# Reading a nanobody interface, edit by edit

A tyrosine on a loop of the target meets all three binding loops (CDRs) of the starting nanobody. It lies in a site rich in aromatic rings and arginines, on an alpha-glucosidase C-terminal domain-containing protein from Actinomycetes.

Target sequence, possibly a single domain: MEPRPRRSHRRHLVRTRNGTRPPPAAGRTRVPAGDDPKCYALRRTSEDGKQTALRVYNFDSGAKNVTVDLTGTGIDTRQTPKDLYDGGKGPAIKGTKYTVSLPAYGFKILEVRAR

Starting nanobody: QVQLQESGGGLVQAGGSLRLSCAASGISVKSSIMAWYRQTPGKQRERIAIISPDGIALYVDSVKGRFTISRDDAKNTMYLQMNSLIPEDTAVYYCNLIRTRGSVTRHFWGRGTQVTVSS

Structure prediction before any mutation:
Amino acid sequence: MEPRPRRSHRRHLVRTRNGTRPPPAAGRTRVPAGDDPKCYALRRTSEDGKQTALRVYNFDSGAKNVTVDLTGTGIDTRQTPKDLYDGGKGPAIKGTKYTVSLPAYGFKILEVRAR
Amino acid sequence: QVQLQESGGGLVQAGGSLRLSCAASGISVKSSIMAWYRQTPGKQRERIAIISPDGIALYVDSVKGRFTISRDDAKNTMYLQMNSLIPEDTAVYYCNLIRTRGSVTRHFWGRGTQVTVSS
Repeated sequence: MEPRPRRSHRRHLVRTRNGTRPPPAAGRTRVPAGDDPKCYALRRTSEDGKQTALRVYNFDSGAKNVTVDLTGTGIDTRQTPKDLYDGGKGPAIKGTKYTVSLPAYGFKILEVRAR
Repeated sequence: QVQLQESGGGLVQAGGSLRLSCAASGISVKSSIMAWYRQTPGKQRERIAIISPDGIALYVDSVKGRFTISRDDAKNTMYLQMNSLIPEDTAVYYCNLIRTRGSVTRHFWGRGTQVTVSS
């Protein structure tokens, strides 16, 4: 006999349990930030999927220029991000290599457009 | 007005475990970098673990795999879980809260808690 047909998925399960579109998965993805073990960068997407931040950390007691590689991150490489931590604007992004100057134990949390 | 209070230190046999806590008052730990330092007499304080607001942690080699730094921002508290303790871990342990706004970095320190590991 033929196998039983699979049940159709309810539409809300594709989007949400309550019938709204499911949010993109929230998550953190490491972004390459050179070879310095005391520097770290990541892309973080909000739980609703609508906000993306580039976060860059300097764990060193000395100031650093941290160059992150945006290749493959999905971050739009032509924009001026908003500085969510210190306010105002961060340095403009003008390509896949993006440099952020950080003081000792400094960090940036930059709101960025994806794509 | 800012206070960092360490707790959880004490005497433990080698191979044992301790959990240190650092409770903050007068300042929120949210959005701060935090660290644990330790010091033996006659030596400089050594940073052994550091944690970002996002939970990214770095350790010195001598404690990797044995110590775990963590934070609970809702309780305004940082922790250090110390496993597989050895006599060389004997020290005063200090919690450190680091606030960086723009180009200005400020450190706040606890008073320290003694950890003694007997052989």

All structures and binding outcomes here are computer predictions rather than measurements. Numbering is sequential along each chain, with no antibody scheme. Each round edits the parent sequence, meaning the best binder so far, and its edits are dropped unless described as kept.

## Round 1: I50L+S52I+D54M

In CDR2, Ile50 touches target Phe59 and Tyr105, Ser52 touches Tyr57 and Phe59, and Asp54 forms salt bridges with target Arg44 and Arg55. How should these edits affect complex formation?

It is predicted to be strongly disfavoured, and no reliable pose emerges. Methionine cannot balance the arginines' charge, a likely cost, though the other edits may contribute.

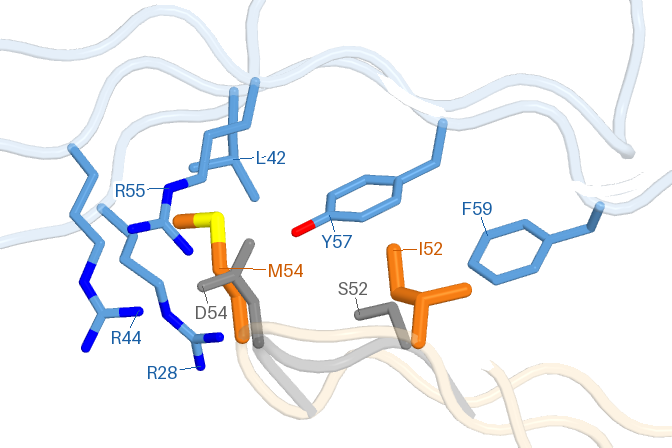
D54M and S52I are overlaid on the earlier pose, old side chains gray and new ones orange, with target residues including Arg44, Arg55 and Tyr57 in blue. In every panel, a dashed line is a polar contact in that particular model; the text follows the consensus of the predictions, so the two can differ.

## Round 2: I33Y+I50M+T100S+H107D

Binder Ile33 (CDR1), Ile50 (CDR2), Thr100 and His107 (both CDR3) all rest against target Tyr105. In which direction do the edits push binding?

Sharply downward, the prediction says. The binder's placement becomes uncertain, perhaps because so much of the surface cradling that ring changes at once.

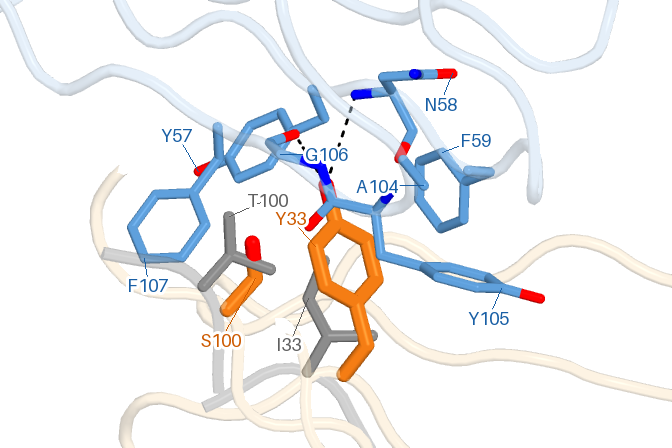
I33Y and T100S appear with target Phe59, Tyr105 and Phe107.

## Round 3: I50N+S103G

Binder Ile50 lies against target Phe59 and Tyr105, while Ser103 in CDR3 grazes target Pro103. Is this variant predicted to improve on the parent sequence?

No, it is a long step backward, with no dependable pose. Placing a polar amide against aromatic rings seems a likelier cause than trimming a peripheral serine.

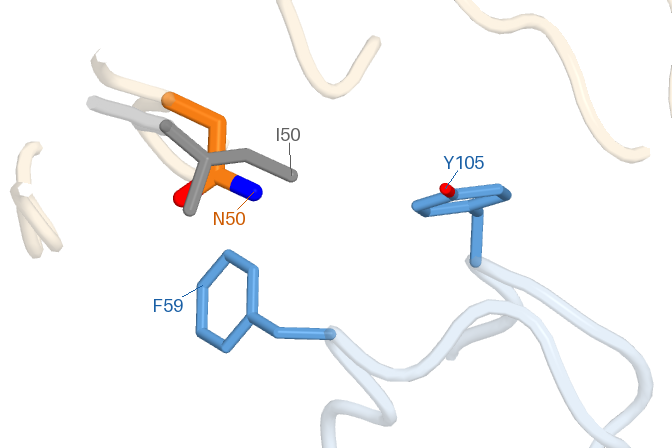
I50N is shown beside target Phe59 and Tyr105.

## Round 4: G55Q+R101V

Gly55 in CDR2 has no lasting contact. Arg101 in CDR3 hydrogen-bonds to the backbone of target Tyr85 and pairs with target Asp86. Is the result a better, worse or equivalent binder?

A worse binder, as modelled. Neither new residue engages the target, and binder Thr100 loses hydrogen bonds to target Tyr85 and Tyr105. The long arginine probably helps hold its loop in place.

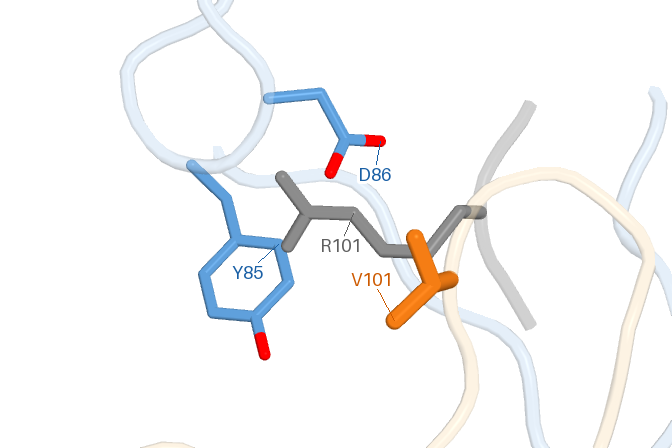
R101V is shown with target Tyr85 and Asp86.

## Round 5: I98L+S103N+H107L

In CDR3, Ile98 and His107 touch target Tyr105, and Ser103 brushes target Pro103. What happens to complex formation?

It is predicted to be heavily disfavoured. Binder Leu98 and Asn103 keep the old contacts, but Leu107 leaves the tyrosine and Arg101 loses its salt bridge. Removing the histidine ring may loosen CDR3, although no edit is tested alone.

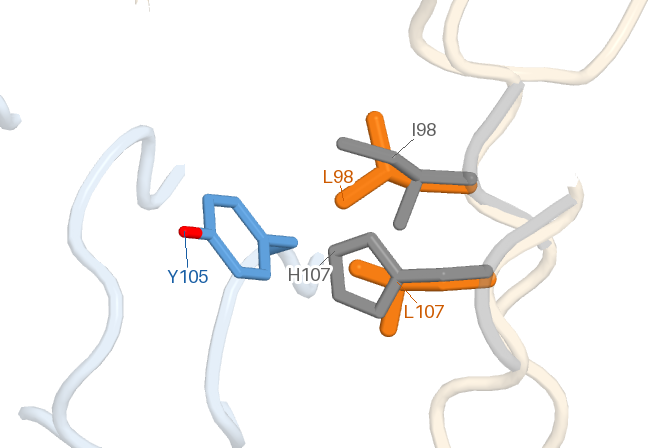
I98L and H107L appear with target Tyr105.

## Round 6: S52D+R101E

Binder Ser52 sits against target Tyr57 and Phe59, and binder Arg101 holds target Tyr85 and Asp86. Which way does binding move?

Predicted binding moves far downward. In a different pose, binder Asp52 gains a salt bridge to target Arg55 and a hydrogen bond to Tyr57, while Glu101 finds no steady partner. Repulsion from target Asp86 may outweigh the new bonds.

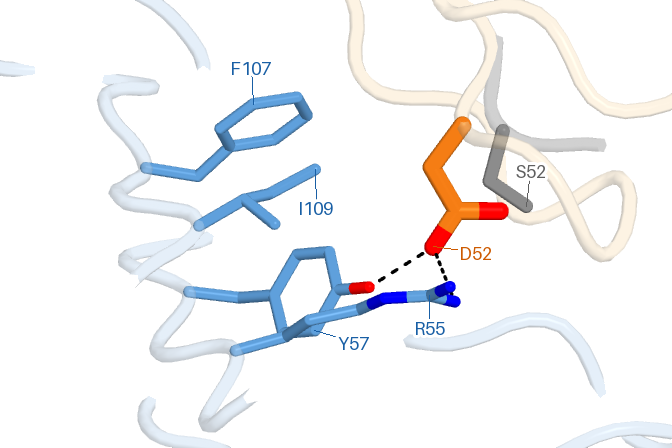
S52D appears with target Arg55, Tyr57 and Phe107, the old binder overlaid on the new pose.

## Round 7: S31D+I56L+R101E

Binder Ser31 (CDR1) and Arg101 both touch target Tyr85, while Ile56 (CDR2) covers target Tyr40, Leu42 and Phe59. Should this variant outperform the parent sequence?

No, a large setback is predicted. Binder Leu56 adds target Tyr57 to its contacts, but Glu101 disengages and Thr100 loses hydrogen bonds, as in round 4. The recurring pattern points to the missing arginine.

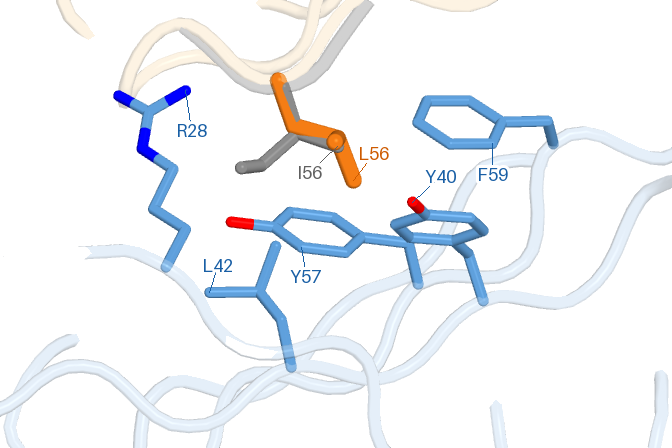
I56L appears with target Tyr40, Leu42, Tyr57 and Phe59, the old binder overlaid on the new pose.

## Round 8: I33F+D54V+L58G

Binder Ile33 touches target Phe59, Tyr105 and Phe107. In CDR2, Asp54 pairs with the target arginines and Leu58 leans on target Phe59. Better binder, worse binder or equivalent?

A much worse binder is predicted. Binder Phe33 reaches target Tyr57, but Val54 makes no salt bridges and Gly58 has no side chain to offer. Those losses plausibly dominate.

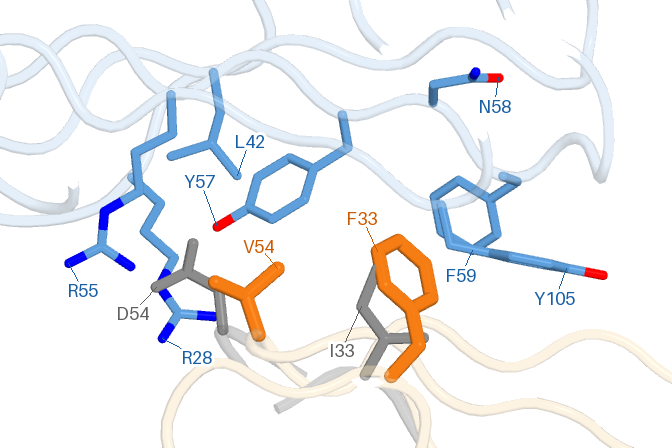
D54V and I33F are shown with target Arg55, Tyr57, Phe59 and Tyr105.

## Round 9: I33F+S52N+S103G

Binder Ile33 and Ser52 both meet the aromatic patch around target Phe59, and binder Ser103 skims target Pro103. What is the expected effect on complex formation?

It is predicted to be favoured, and all three edits are kept. Binder Phe33 gives up target Phe107 but spans Tyr57, Asn58, Phe59 and Tyr105, while binder Asn52 and Gly103 retain their predecessors' contacts. Framework Arg47 shifts its hydrogen bond from target Phe59 to Tyr105. The phenyl ring probably fills the patch better, though the credit cannot be divided.

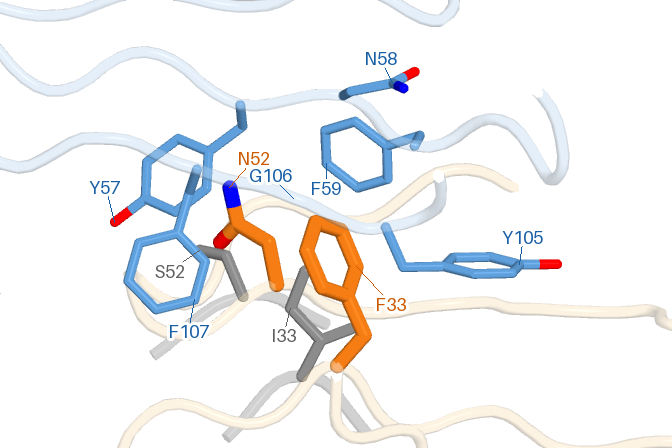
I33F and S52N are shown with target Tyr57, Asn58, Phe59 and Tyr105.

## Round 10: S31P+F33R+D54Y

Binder Ser31 touches target Tyr85, binder Phe33 covers the aromatic patch, and binder Asp54 pairs with the target arginines. Where do these edits push binding?

Steeply downward in the prediction, leaving no trustworthy pose. Adding a positive charge while removing a negative one probably suits this arginine-rich site poorly.

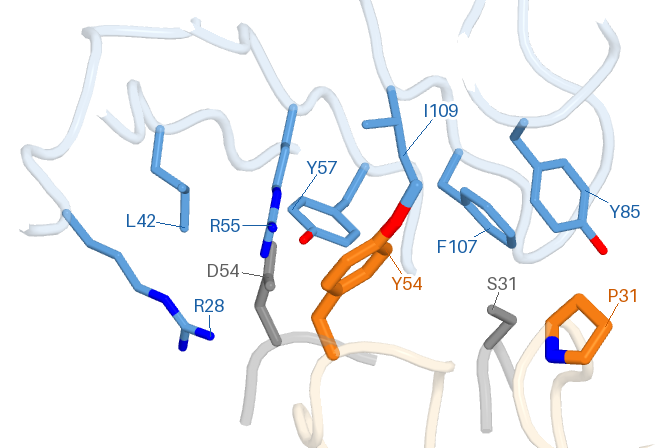
D54Y and S31P appear with target Arg55, Tyr57 and Tyr85.

## Round 11: N52S+L58N

Binder Asn52 contacts target Tyr57 and Phe59, and binder Leu58 now contacts target Lys38 and Phe59. Is an improvement expected?

No, predicted binding falls a long way. Binder Ser52 retains only target Phe59, and binder Asn58 merely grazes target Pro37. Both edits reduce packing on the aromatic patch, so either could be responsible.

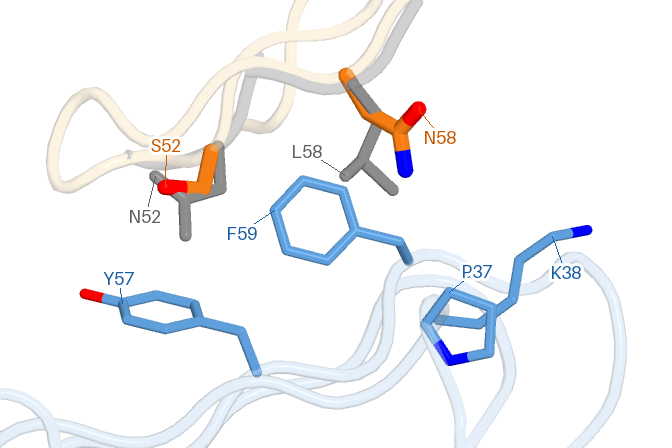
N52S and L58N appear with target Pro37, Lys38, Tyr57 and Phe59.

## Round 12: S31T+F33R

In CDR1, Ser31 rests on target Tyr85, and Phe33 stretches from target Tyr57 to Tyr105. Is this binder better, worse or about the same?

Far worse, as computed, and it cannot be placed with confidence. Serine to threonine is a modest change, so burying a charge in place of the phenyl ring is the likelier problem.

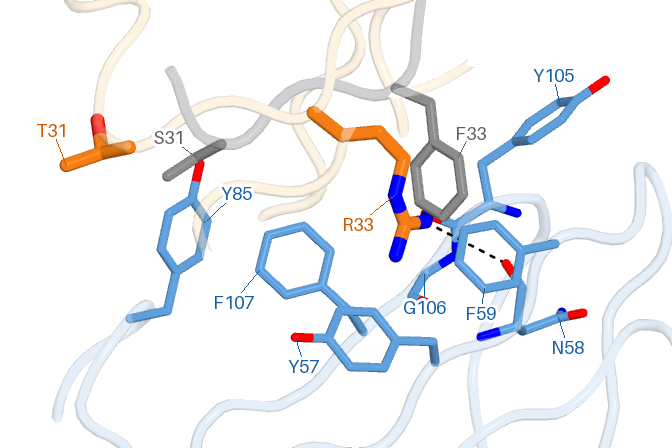
F33R and S31T are shown with target Tyr57, Phe59, Tyr85 and Tyr105.

## Round 13: F33V+I50F+P53I+D54M

Binder Phe33 and Ile50 share target Phe59 and Tyr105. In CDR2, Pro53 touches target Tyr57 and Phe107, next to the salt bridges of Asp54. How does complex formation respond?

It is predicted to be strongly disfavoured. With no reliable pose, contacts cannot explain the result, but shape and charge are both altered at the centre of the interface.

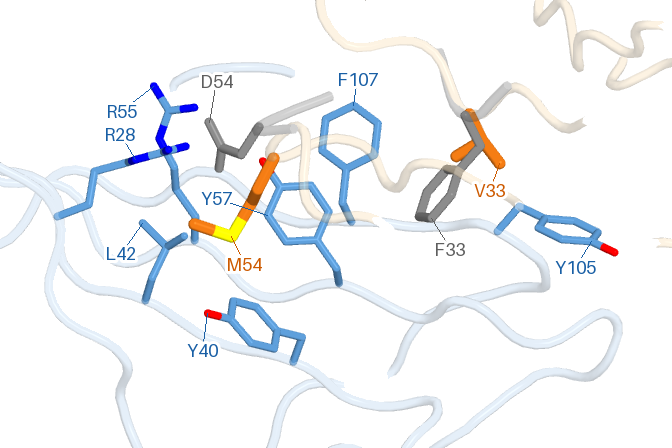
D54M and F33V are overlaid on the earlier pose near target Arg55, Tyr57 and Tyr105.

## Round 14: F33S+I50P+P53T

Binder Phe33, Ile50 and Pro53 together cover target Tyr57, Phe59, Tyr105 and Phe107. Does binding rise, fall or stay put?

It is predicted to fall sharply, and the pose is unresolved. Small polar side chains probably cover the rings poorly, and proline at binder position 50 may distort the backbone.

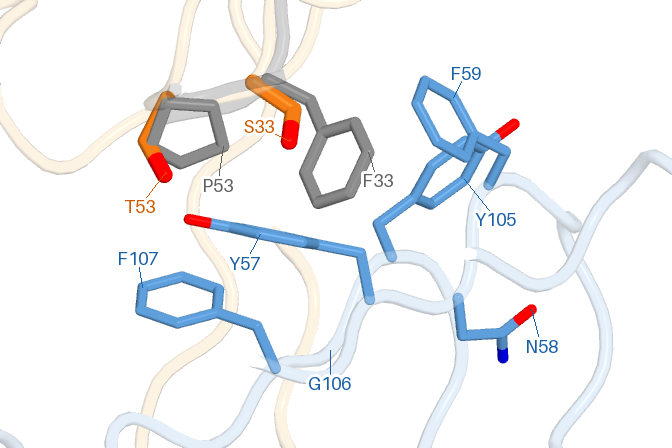
F33S and P53T are overlaid on the earlier pose near target Tyr57, Phe59 and Phe107.

## Round 15: D54Q+I56V+L58V+G103S

Binder Asp54 bridges target Arg44 and Arg55, binder Ile56 and Leu58 both touch target Phe59, and binder Gly103 brushes target Pro103. Does this variant improve on the parent sequence?

No, it is predicted to be a big step back. Both valines still reach target Phe59, but binder Gln54 only rests against target Arg55 and Ile109. A polar but neutral side chain seems unable to replace the acid.

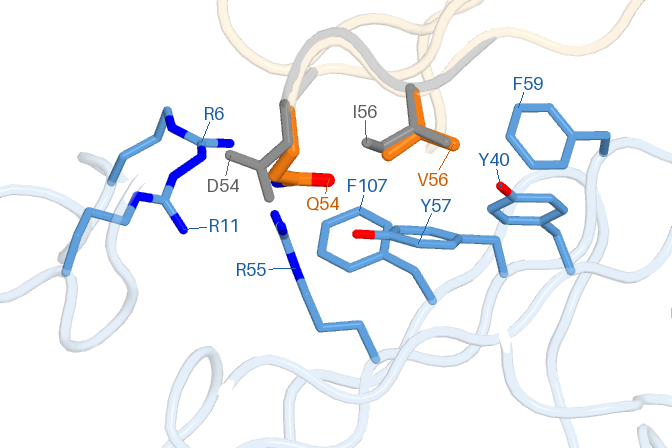
D54Q and I56V appear with target Tyr40, Arg55 and Phe59, the old binder overlaid on the new pose.

## Round 16: G55S+G102R

Neither Gly55 in CDR2 nor Gly102 in CDR3 holds a steady contact in the parent sequence. Do the edits give a better, worse or equivalent binder?

A better binder is predicted, and both edits are kept. Binder Ser55 stays unengaged, but Arg102 lies against target Asp86 and hydrogen-bonds to it through its own backbone. Binder Thr100 regains a backbone hydrogen bond to target Tyr85. The arginine may settle CDR3 beside this acidic spot, although it shows no salt bridge.

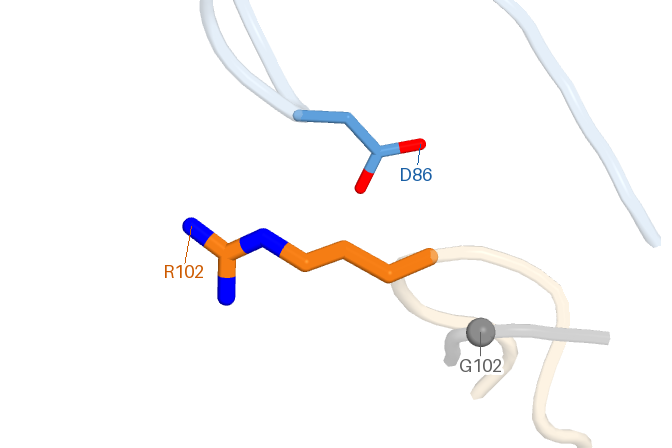
G102R is shown beside target Asp86.

## Round 17: V29I+S31F+M34L+R99H

In CDR1, Val29 and Met34 lack steady contacts, while Ser31 touches target Tyr85, which Arg99 in CDR3 only skims. What is the outlook for complex formation?

It is predicted to be favoured, and all four edits are kept. Binder Phe31 spans target Tyr85 and Ile109, and binder His99 hydrogen-bonds to that tyrosine. Broader nonpolar packing and the new bond probably help, though binder Ile29 and Leu34 could act indirectly.

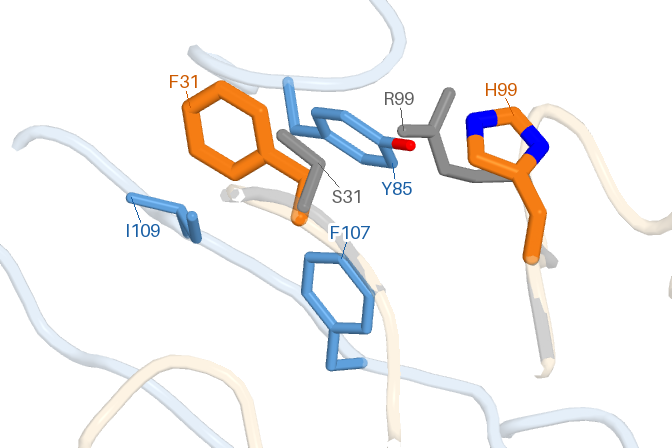
S31F and R99H appear with target Tyr85, Phe107 and Ile109.

## Round 18: F33I+I50Y+T105Y

Binder Phe33 and Ile50 press on target Phe59 and Tyr105, and binder Thr105 in CDR3 hydrogen-bonds to the backbone of target Ala104. In which direction does binding go?

Far downward, by prediction. Binder Ile33 loses target Tyr57 and Asn58, binder Tyr50 retains only Phe59, and the new CDR3 tyrosine trades a hydrogen bond for packing. Redistributing bulk probably spoils the fit, as binder Arg47 and His99 also lose hydrogen bonds.

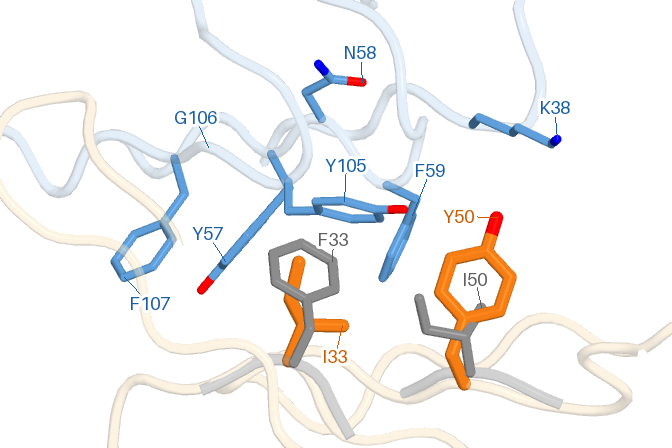
F33I and I50Y appear with target Tyr57, Asn58, Phe59 and Tyr105.

## What this target wants from a binder

The best design comes from round 17 and carries V29I+S31F+I33F+M34L+S52N+G55S+R99H+G102R+S103G. It is predicted to bind far better than the starting nanobody, with a confidently modelled interface.

Final sequence: QVQLQESGGGLVQAGGSLRLSCAASGISIKFSFLAWYRQTPGKQRERIAIINPDSIALYVDSVKGRFTISRDDAKNTMYLQMNSLIPEDTAVYYCNLIHTRRGVTRHFWGRGTQVTVSS

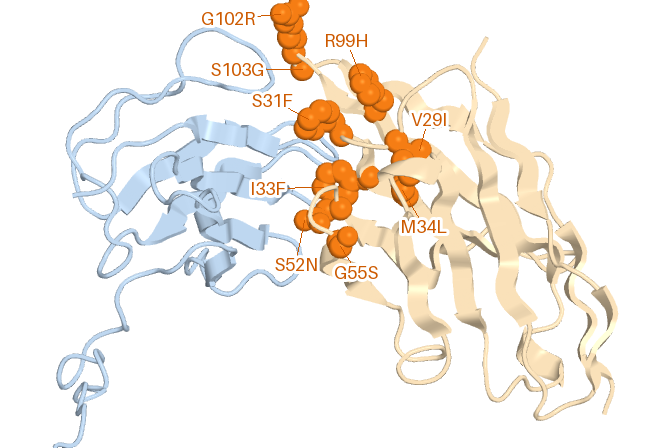
The final complex shows the target in pale blue and the binder in pale orange, with side chains that differ from the start as orange spheres.

Over target Tyr57, Phe59, Tyr105 and Phe107, the predictions favour a close-fitting, largely nonpolar surface: binder Phe33, Ile50, Pro53, Ile56 and Leu58, supported by Asn52, Ile98 and His107. Opposite target Arg44 and Arg55, they favour the negative charge of binder Asp54. Around target Tyr85 and Asp86, they favour an aromatic ring at binder position 31, hydrogen bonds from His99 and Thr100, and arginines at 101 and 102.

Because edits always come in groups, these preferences are inferences. Still, every variant that replaces binder Ile50, Asp54, Leu58 or Arg101 is predicted to bind less well. The predictions favour keeping those four, and avoiding charged or small side chains at binder position 33, neutral ones at 54 and an acid at 101.